# Side-chain choices in a minibinder against an acetyltransferase

The target was an acetyltransferase from Gammaproteobacteria.

Target sequence: MFLKNRNNGDIVDVENLCDLTNLFHDKVLGTYQVGEELQDPQEFNKMDLIFLSGEELPKCWTDPKYRKHE

Starting binder: SMSEEEKEKASILIRIIERAIKVLKKKKGISESKRQARLEVLSVQKNLLENGKLDSEDGEKTLDYMIDFTTELLKQLQ

Folding the sequences together gives this model.
């Protein structure tokens, strides 16, 4: 899945969607998509990742303080 | 692996997601960036559920939060 790092606008490929959607994980492995070169996976803070549209990831994926109504 | 309770919740959530996708695609007055982001969330959640890739311990809590998100989204769209 392609996301964007809000800090620099670079595209990041996140393959482990289970980790991405688990709000108890604050980090996820991703790979920068830069030119034709293969990049090594690295950890990204989910708070730094946004959708390609510019929208933020949902709180139910990113915030362990996300609460059901009571 | 998914428990029977998780399988039941997942089946319900898949149906809610499919309805939310249909409603969201037709919704007027929503920005395209918000529409696409919400569609992406729903697509990711549906893919995980259909492939049974939720962790057994974190998976139930993740399911509960996904149900809350999707139910609230569908309510706002209607």
């Amino acid at each position: 899945m392609f996301l964007k790092n809000r800090n620099n606008g670079d595209i990041v490929d996140v393959e482990n969607l289970c980790d991405l959607t688990n709000l108890f994980h604050d980090k996820v492995l991703g790979t920068y998509q830069v030119g034709e070169e293969l990049q090594d996976p690295q950890e990204f803070n989910k708070m730094d990742l946004i959708f390609l549209s510019g929208e933020e990831l949902p709180k139910c994926w990113t915030d362990p303080k996300y609460r059901k109504h009571e | 692996s998914m428990s029977e309770e998780e399988k039941e919740k997942a089946s319900i959530l898949i149906r809610i997601i499919e309805r939310a996708i249909k409603v969201l695609k037709k919704k007027k007055g929503i920005s395209e960036s918000k529409r696409q982001a919400r569609l992406e969330v729903l697509s990711v959640q549906k893919n995980l559920l259909e492939n049974g890739k939720l962790d057994s311990e974190d998976g139930e809590k993740t399911l509960d939060y996904m149900i809350d998100f999707t139910t609230e989204l569908l309510k706002q769209l209607q």

All structures and binding outcomes here were predicted by computation, and none came from an assay.

## Helix 3 and the target's loops

The first candidate carried D58T. No appreciable effect on affinity was predicted relative to the parent sequence, meaning the best design so far. Binder Asp58 had hydrogen-bonded to and rested against target Asn22, whereas threonine lay against target Phe24. One contact may have compensated for the other, and Asp58 was retained.

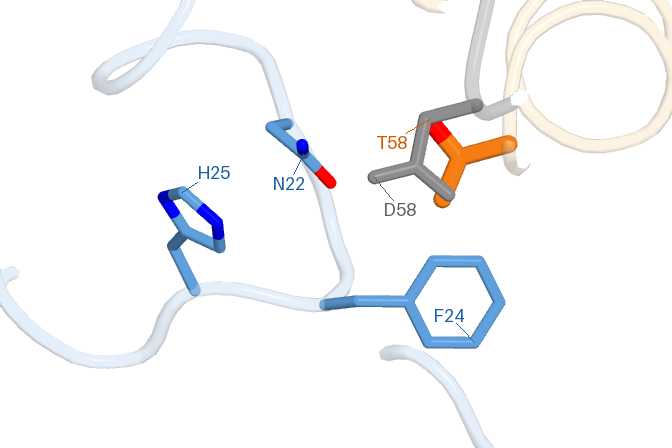
D58T near target Asn22, Phe24 and His25, with the old side chain gray, the new one orange and target residues blue. The close-ups each come from a single predicted structure, whose polar contacts are dashed; the text counts only contacts that most of the models share.

The next candidate combined K61E and F69W. Predicted binding after these edits was stronger. Binder residue 61 touched target Phe24 whether it was lysine or glutamate. Binder Trp69 kept phenylalanine's contacts with target Pro58 and Cys60 and also reached target Tyr66. The broader ring offered a plausible explanation, but neither edit was made alone, so the credit could not be assigned. Both entered the parent sequence.

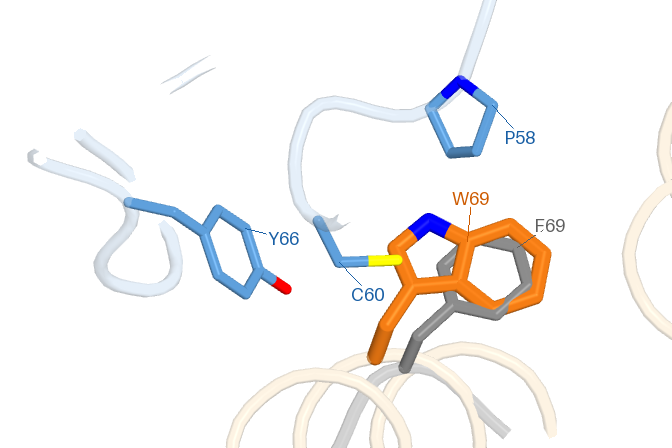
F69W beside target Pro58, Cys60 and Tyr66.

## Helix 2 around target Phe51

Following A37M, the modelled complex was less stable, and the edit was dropped. Methionine met the same target residues as alanine, Phe51 and Glu55, so its length found no new partner. Elsewhere, binder Tyr65 gained contacts with target Cys60 and Pro64, including a hydrogen bond to the proline's backbone, but these did not prevent the decline.

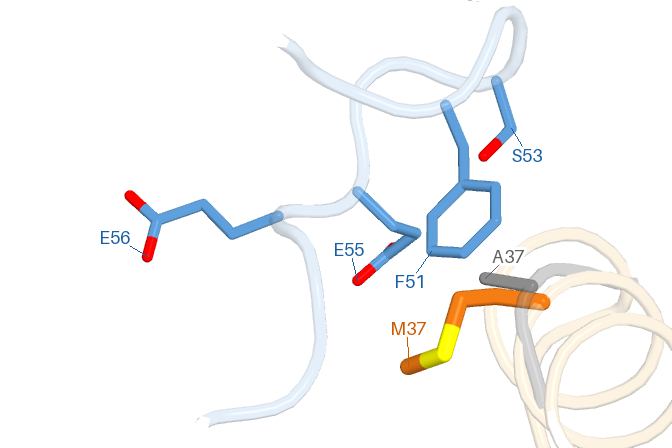
A37M with target Phe51, Ser53, Glu55 and Glu56.

With A37I at the same site, the binder was expected to hold the target less tightly. Isoleucine also lay against target Phe51 and Glu55. Salt bridges appeared from binder Arg38 to target Glu55 and from binder Asp64 to target Arg67. However, binder Ser33 and Asp58 lost their hydrogen bonds to the target, and binder Glu40 parted from target Phe51. Both substitutions suggested that extra bulk here disturbed the seating of the helices, and Ala37 stayed.

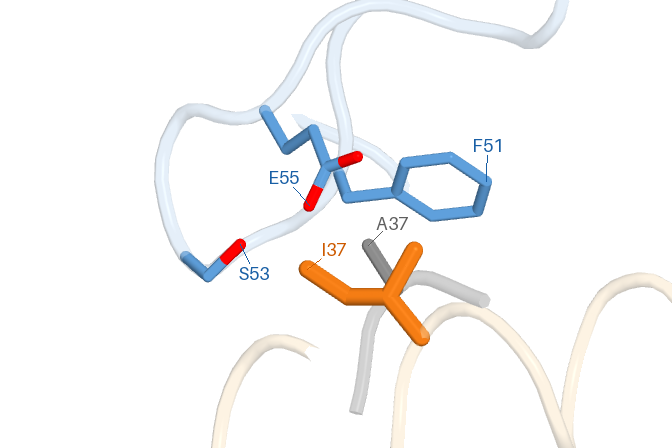
A37I with target Phe51, Ser53 and Glu55.

## The face shared by helices 2 and 3

Another candidate paired V41R in helix 2 with Y65E in helix 3. Its computed affinity stood far below that of the parent sequence. Binder Val41 had nestled against target Phe51, Pro58 and Trp61, and binder Tyr65 against target Leu23 and Tyr66. With both replaced, the binder could not be placed reliably. Putting charges against these largely nonpolar groups was probably costly, although the separate effects were unknown. Neither edit was kept.

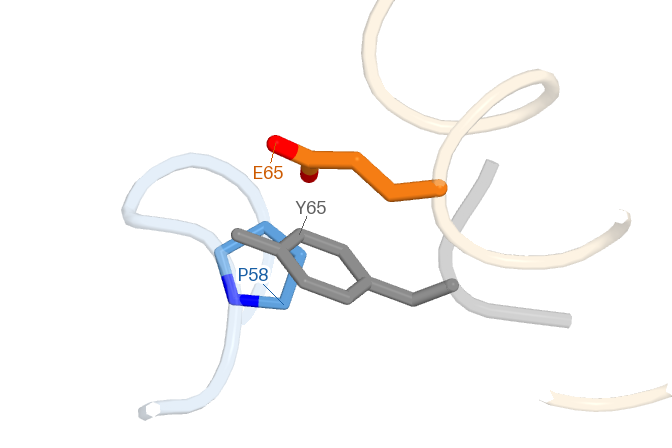
Y65E near target Pro58, with the parent binder superimposed on the candidate's pose.

The predicted effect of M66W on affinity was beneficial. In helix 3, binder Met66 had only grazed target Thr21. Tryptophan settled against target Thr21 and Cys60 and hydrogen-bonded to the Thr21 backbone. An indole offers both a broad surface and an NH donor, which apparently outweighed two losses: the contact of binder Val44 with target Leu17, and the hydrogen bond from binder Gln45 to target Trp61. The edit was carried forward.

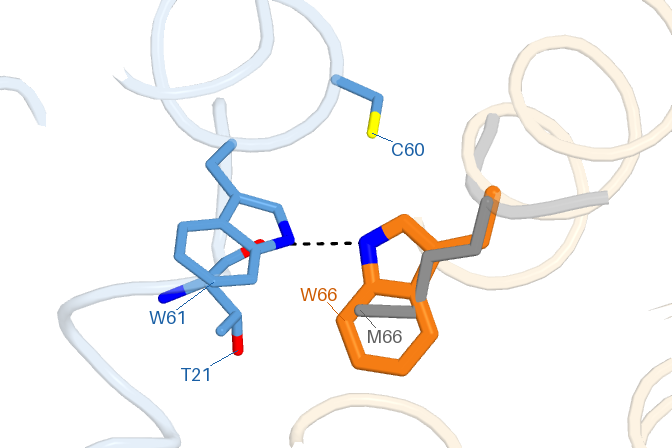
M66W beside target Thr21, Cys60 and Trp61.

Binding after L48N, in helix 2, was predicted to be much weaker. Binder Leu48 had covered target Leu17 and Thr21, while the asparagine variant gave no dependable binding arrangement. Asparagine is close to leucine in size, so the likely problem was a polar amide where a hydrophobic group had fitted. Leucine remained.

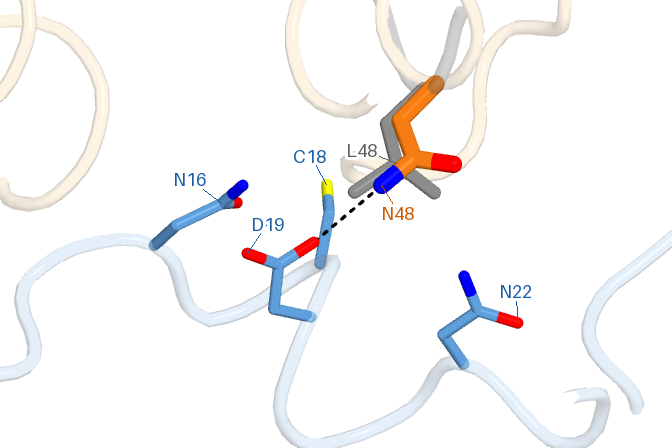
L48N with target Asn16, Cys18, Asp19 and Asn22, the parent binder overlaid on the candidate's pose.

Following D68I, in helix 3, the complex was computed to be about equally stable. Aspartate had made only glancing contact with target Tyr66 and Arg67, and isoleucine engaged both more fully. Binder Gln45 regained its hydrogen bond to target Trp61, while binder Asp58 lost its packing against target Asn22. The added contact brought no clear net benefit, and the edit was not adopted.

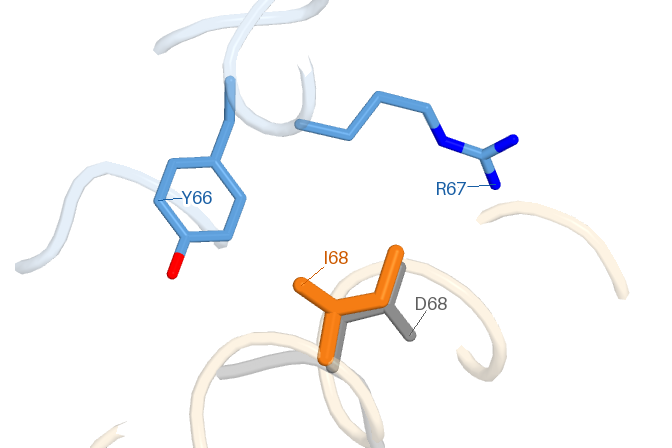
D68I next to target Tyr66 and Arg67.

After E61D, the binder was expected to bind less tightly. Glutamate had lain against target Phe24, which the shorter aspartate scarcely reached. Packing also lapsed between binder Ser33, Asp58 and Tyr65 and target Glu55, Asn22 and Phe24, respectively. Since the charge was unchanged, side-chain length seemed to matter here, and the binder kept Glu61.

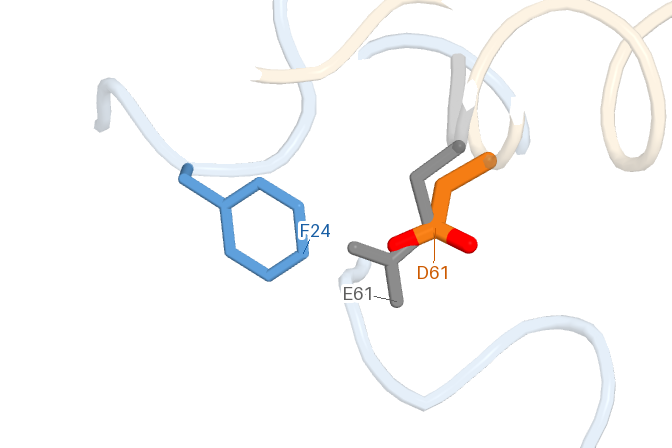
E61D beside target Phe24.

Predicted affinity after E40S, in helix 2, stood below that of the parent sequence. Binder Glu40 had spanned target Met1 and Phe51, but serine reached only Phe51. The three distant contacts lost with E61D disappeared again, although binder Val44 and Tyr65 picked up target Leu17 and Pro64, respectively. Glutamate's methylene groups probably supplied useful packing despite its charged tip, and it was retained.

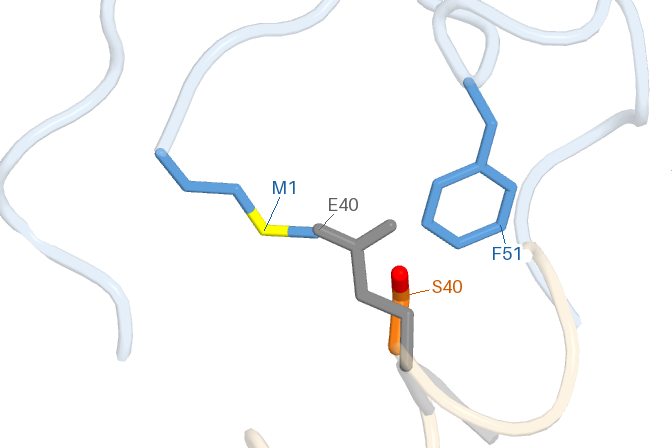
E40S with target Met1 and Phe51.

The modelled effect of L48R on affinity was strongly detrimental. In place of leucine's contacts with target Leu17 and Thr21, there was no trustworthy placement of the binder, and the edit was discarded. A neutral amide and a long cation had now fared similarly, supporting the inference that this site needed a nonpolar side chain.

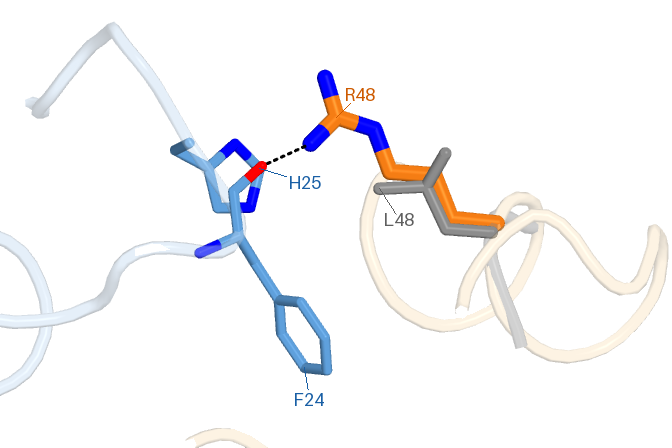
L48R with target Phe24 and His25, the parent binder overlaid on the candidate's pose.

Computed binding after W69V was much weaker. Valine still touched target Cys60 and Tyr66 but fell short of target Pro58. Binder Asp58 also let go of target Asn22, and binder Ser33 lost its packing on target Glu55, while binder Val44 recovered target Leu17. A small branched side chain apparently could not span the patch that the indole covered, and Trp69 stayed.

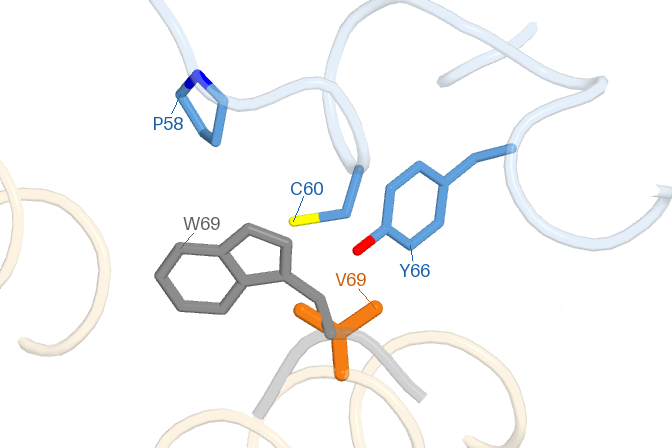
W69V among target Pro58, Cys60 and Tyr66.

## Around target Asn22 and Leu23

Following T62N, in helix 3, the predicted complex was more stable. Threonine had merely brushed target Thr21 and Asn22. Asparagine rested against target Asn22 and hydrogen-bonded both to it and to the backbone of target Leu23. An amide can donate and accept hydrogen bonds, which probably suited this loop. Binder Val44 regained target Leu17, while binder Tyr65 left target Phe24 and binder Trp66 lost its bond to the target Thr21 backbone, so that bond appeared dispensable. Asn62 joined the parent sequence.

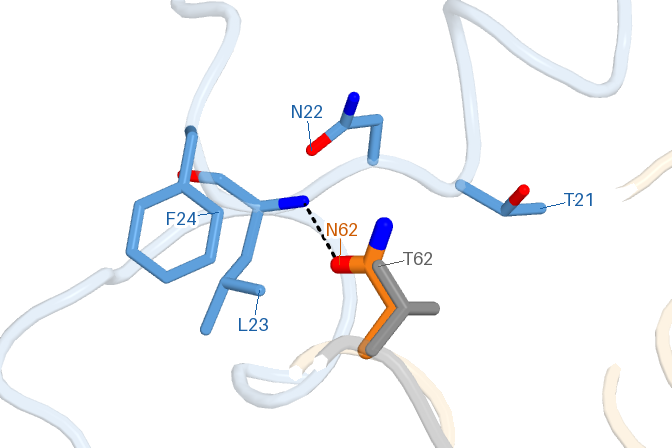
T62N alongside target Thr21, Asn22, Leu23 and Phe24.

With Y65D, the binder was expected to grip the target less tightly. Aspartate preserved the contacts with target Leu23 and Tyr66 and added packing and a salt bridge with target Arg67, so the contacts alone did not explain the result. Perhaps the ion pair could not repay the loss of aromatic surface and the cost of stripping water from a carboxylate. The binder kept Tyr65.

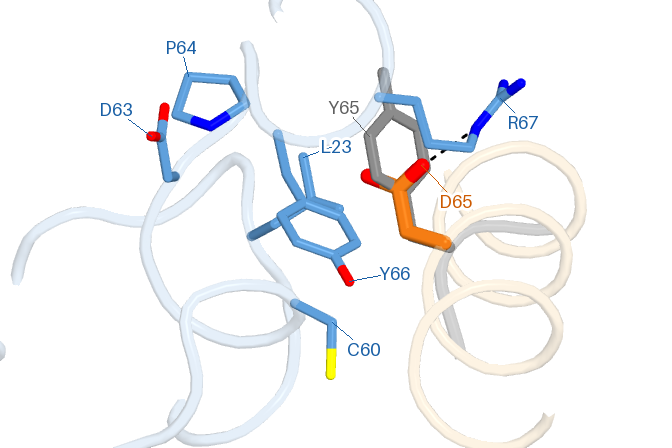
Y65D with target Leu23, Tyr66, Arg67 and their neighbours.

A further candidate combined K34R with Y65D. Its predicted affinity stood far below that of the parent sequence. In helix 2, binder Arg34 touched target Glu55 as lysine had. Binder Asp65 repeated its contacts from the single edit, and binder Asp64 also formed a salt bridge with target Arg67. The steeper fall suggested that K34R added a penalty in this setting, though no contact accounted for it. Neither edit was adopted.

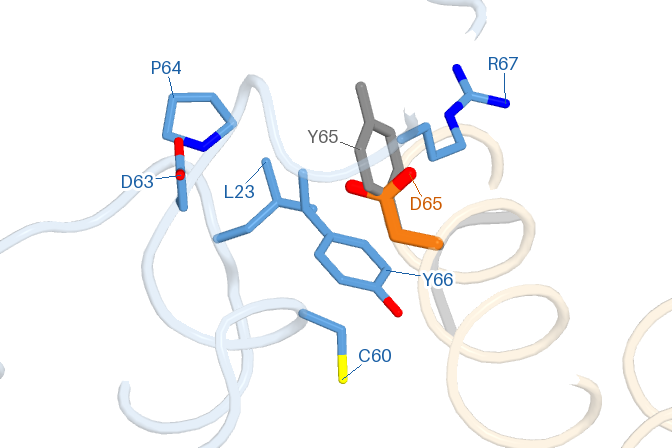
Y65D in the paired candidate, with target Leu23, Tyr66, Arg67 and their neighbours.

For D55S, in the loop before helix 3, essentially no effect on affinity was expected. Both aspartate and serine only skimmed target Cys18 and Asn22, so the charge probably contributed little. The parent sequence was unchanged.

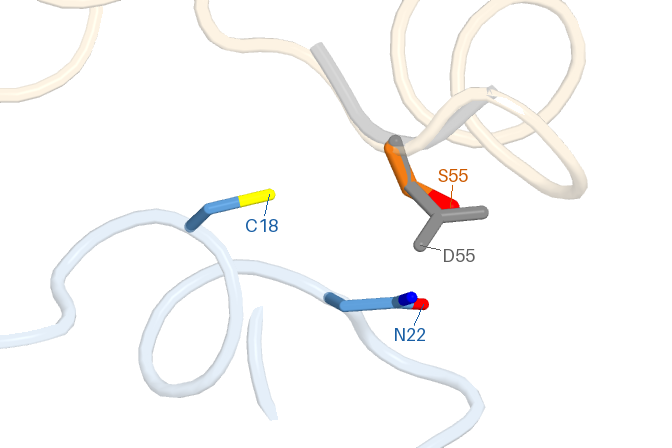
D55S near target Cys18 and Asn22.

Modelled binding after N62H was weaker. Histidine lay against target Asn22 and Leu23 but made neither of asparagine's hydrogen bonds, and binder Asp58 lost its hold on target Asn22. Threonine and histidine are both polar, so the advantage of asparagine seemed to lie in the placement of its donor and acceptor. It was retained.

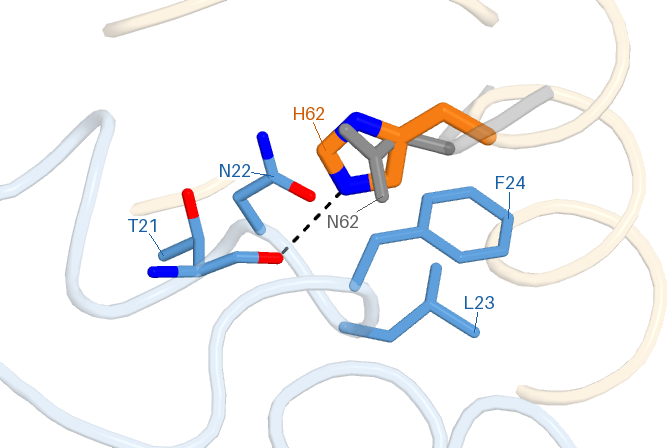
N62H alongside target Thr21, Asn22, Leu23 and Phe24.

## Helix 1 and the patch at target Pro58

Following A20V, in helix 1, the complex was predicted to be about as stable as before. Neither side chain made lasting contact with the target, which probably explained the indifference. The edit was not carried forward.

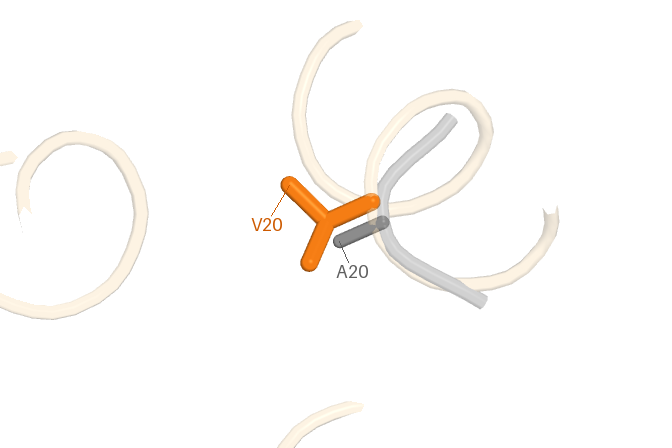
A20V, with no target residue near enough to be drawn.

W69V was then tried on the parent sequence containing Asn62. This binder was expected to bind far less tightly. Tryptophan had bridged target Pro58, Cys60 and Tyr66, and with valine no reliable complex emerged. The hydrogen bonds of binder Asn62 apparently could not substitute for that packing, and Trp69 remained.

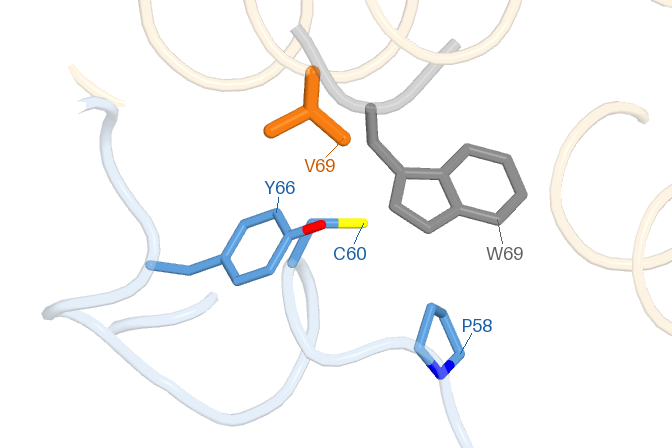
W69V in the Asn62 binder, with target Pro58, Cys60 and Tyr66.

## The whole interface

The best design carried K61E, T62N, M66W and F69W. Its predicted binding was far stronger than that of the starting binder, and its interface was modelled with confidence.

Final binder: SMSEEEKEKASILIRIIERAIKVLKKKKGISESKRQARLEVLSVQKNLLENGKLDSEDGEENLDYWIDWTTELLKQLQ

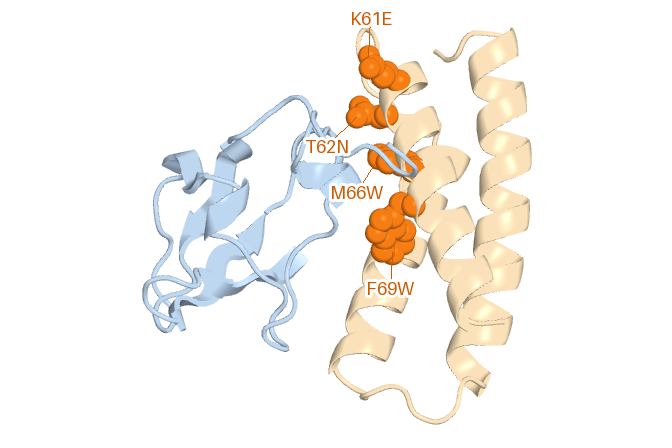
The final complex, with the target pale blue, the binder pale orange and side chains that differ from the start as orange spheres.

On binder helix 3, the predictions favored large aromatics: Trp69 across target Pro58, Cys60 and Tyr66, Trp66 against target Thr21 and Cys60, and Tyr65 against target Leu23 and Tyr66. They also favored asparagine at binder position 62 for hydrogen bonds to target Asn22 and Leu23, and enough length at binder position 61 to reach target Phe24.

On binder helix 2, they favored a small Ala37, a Glu40 long enough to meet target Met1, and a hydrophobic Leu48. Binder Val41 and Val44 completed this nonpolar face, though neither was tested alone. Binder positions 20, 55, 58 and 68 each tolerated the one substitution tried.

The predictions disfavored bulk at binder position 37, polar or charged residues at 48, histidine at 62, and shorter side chains at 40, 61 and 69. They also disfavored trading the ring at 65 for an acid, even when a salt bridge came with it.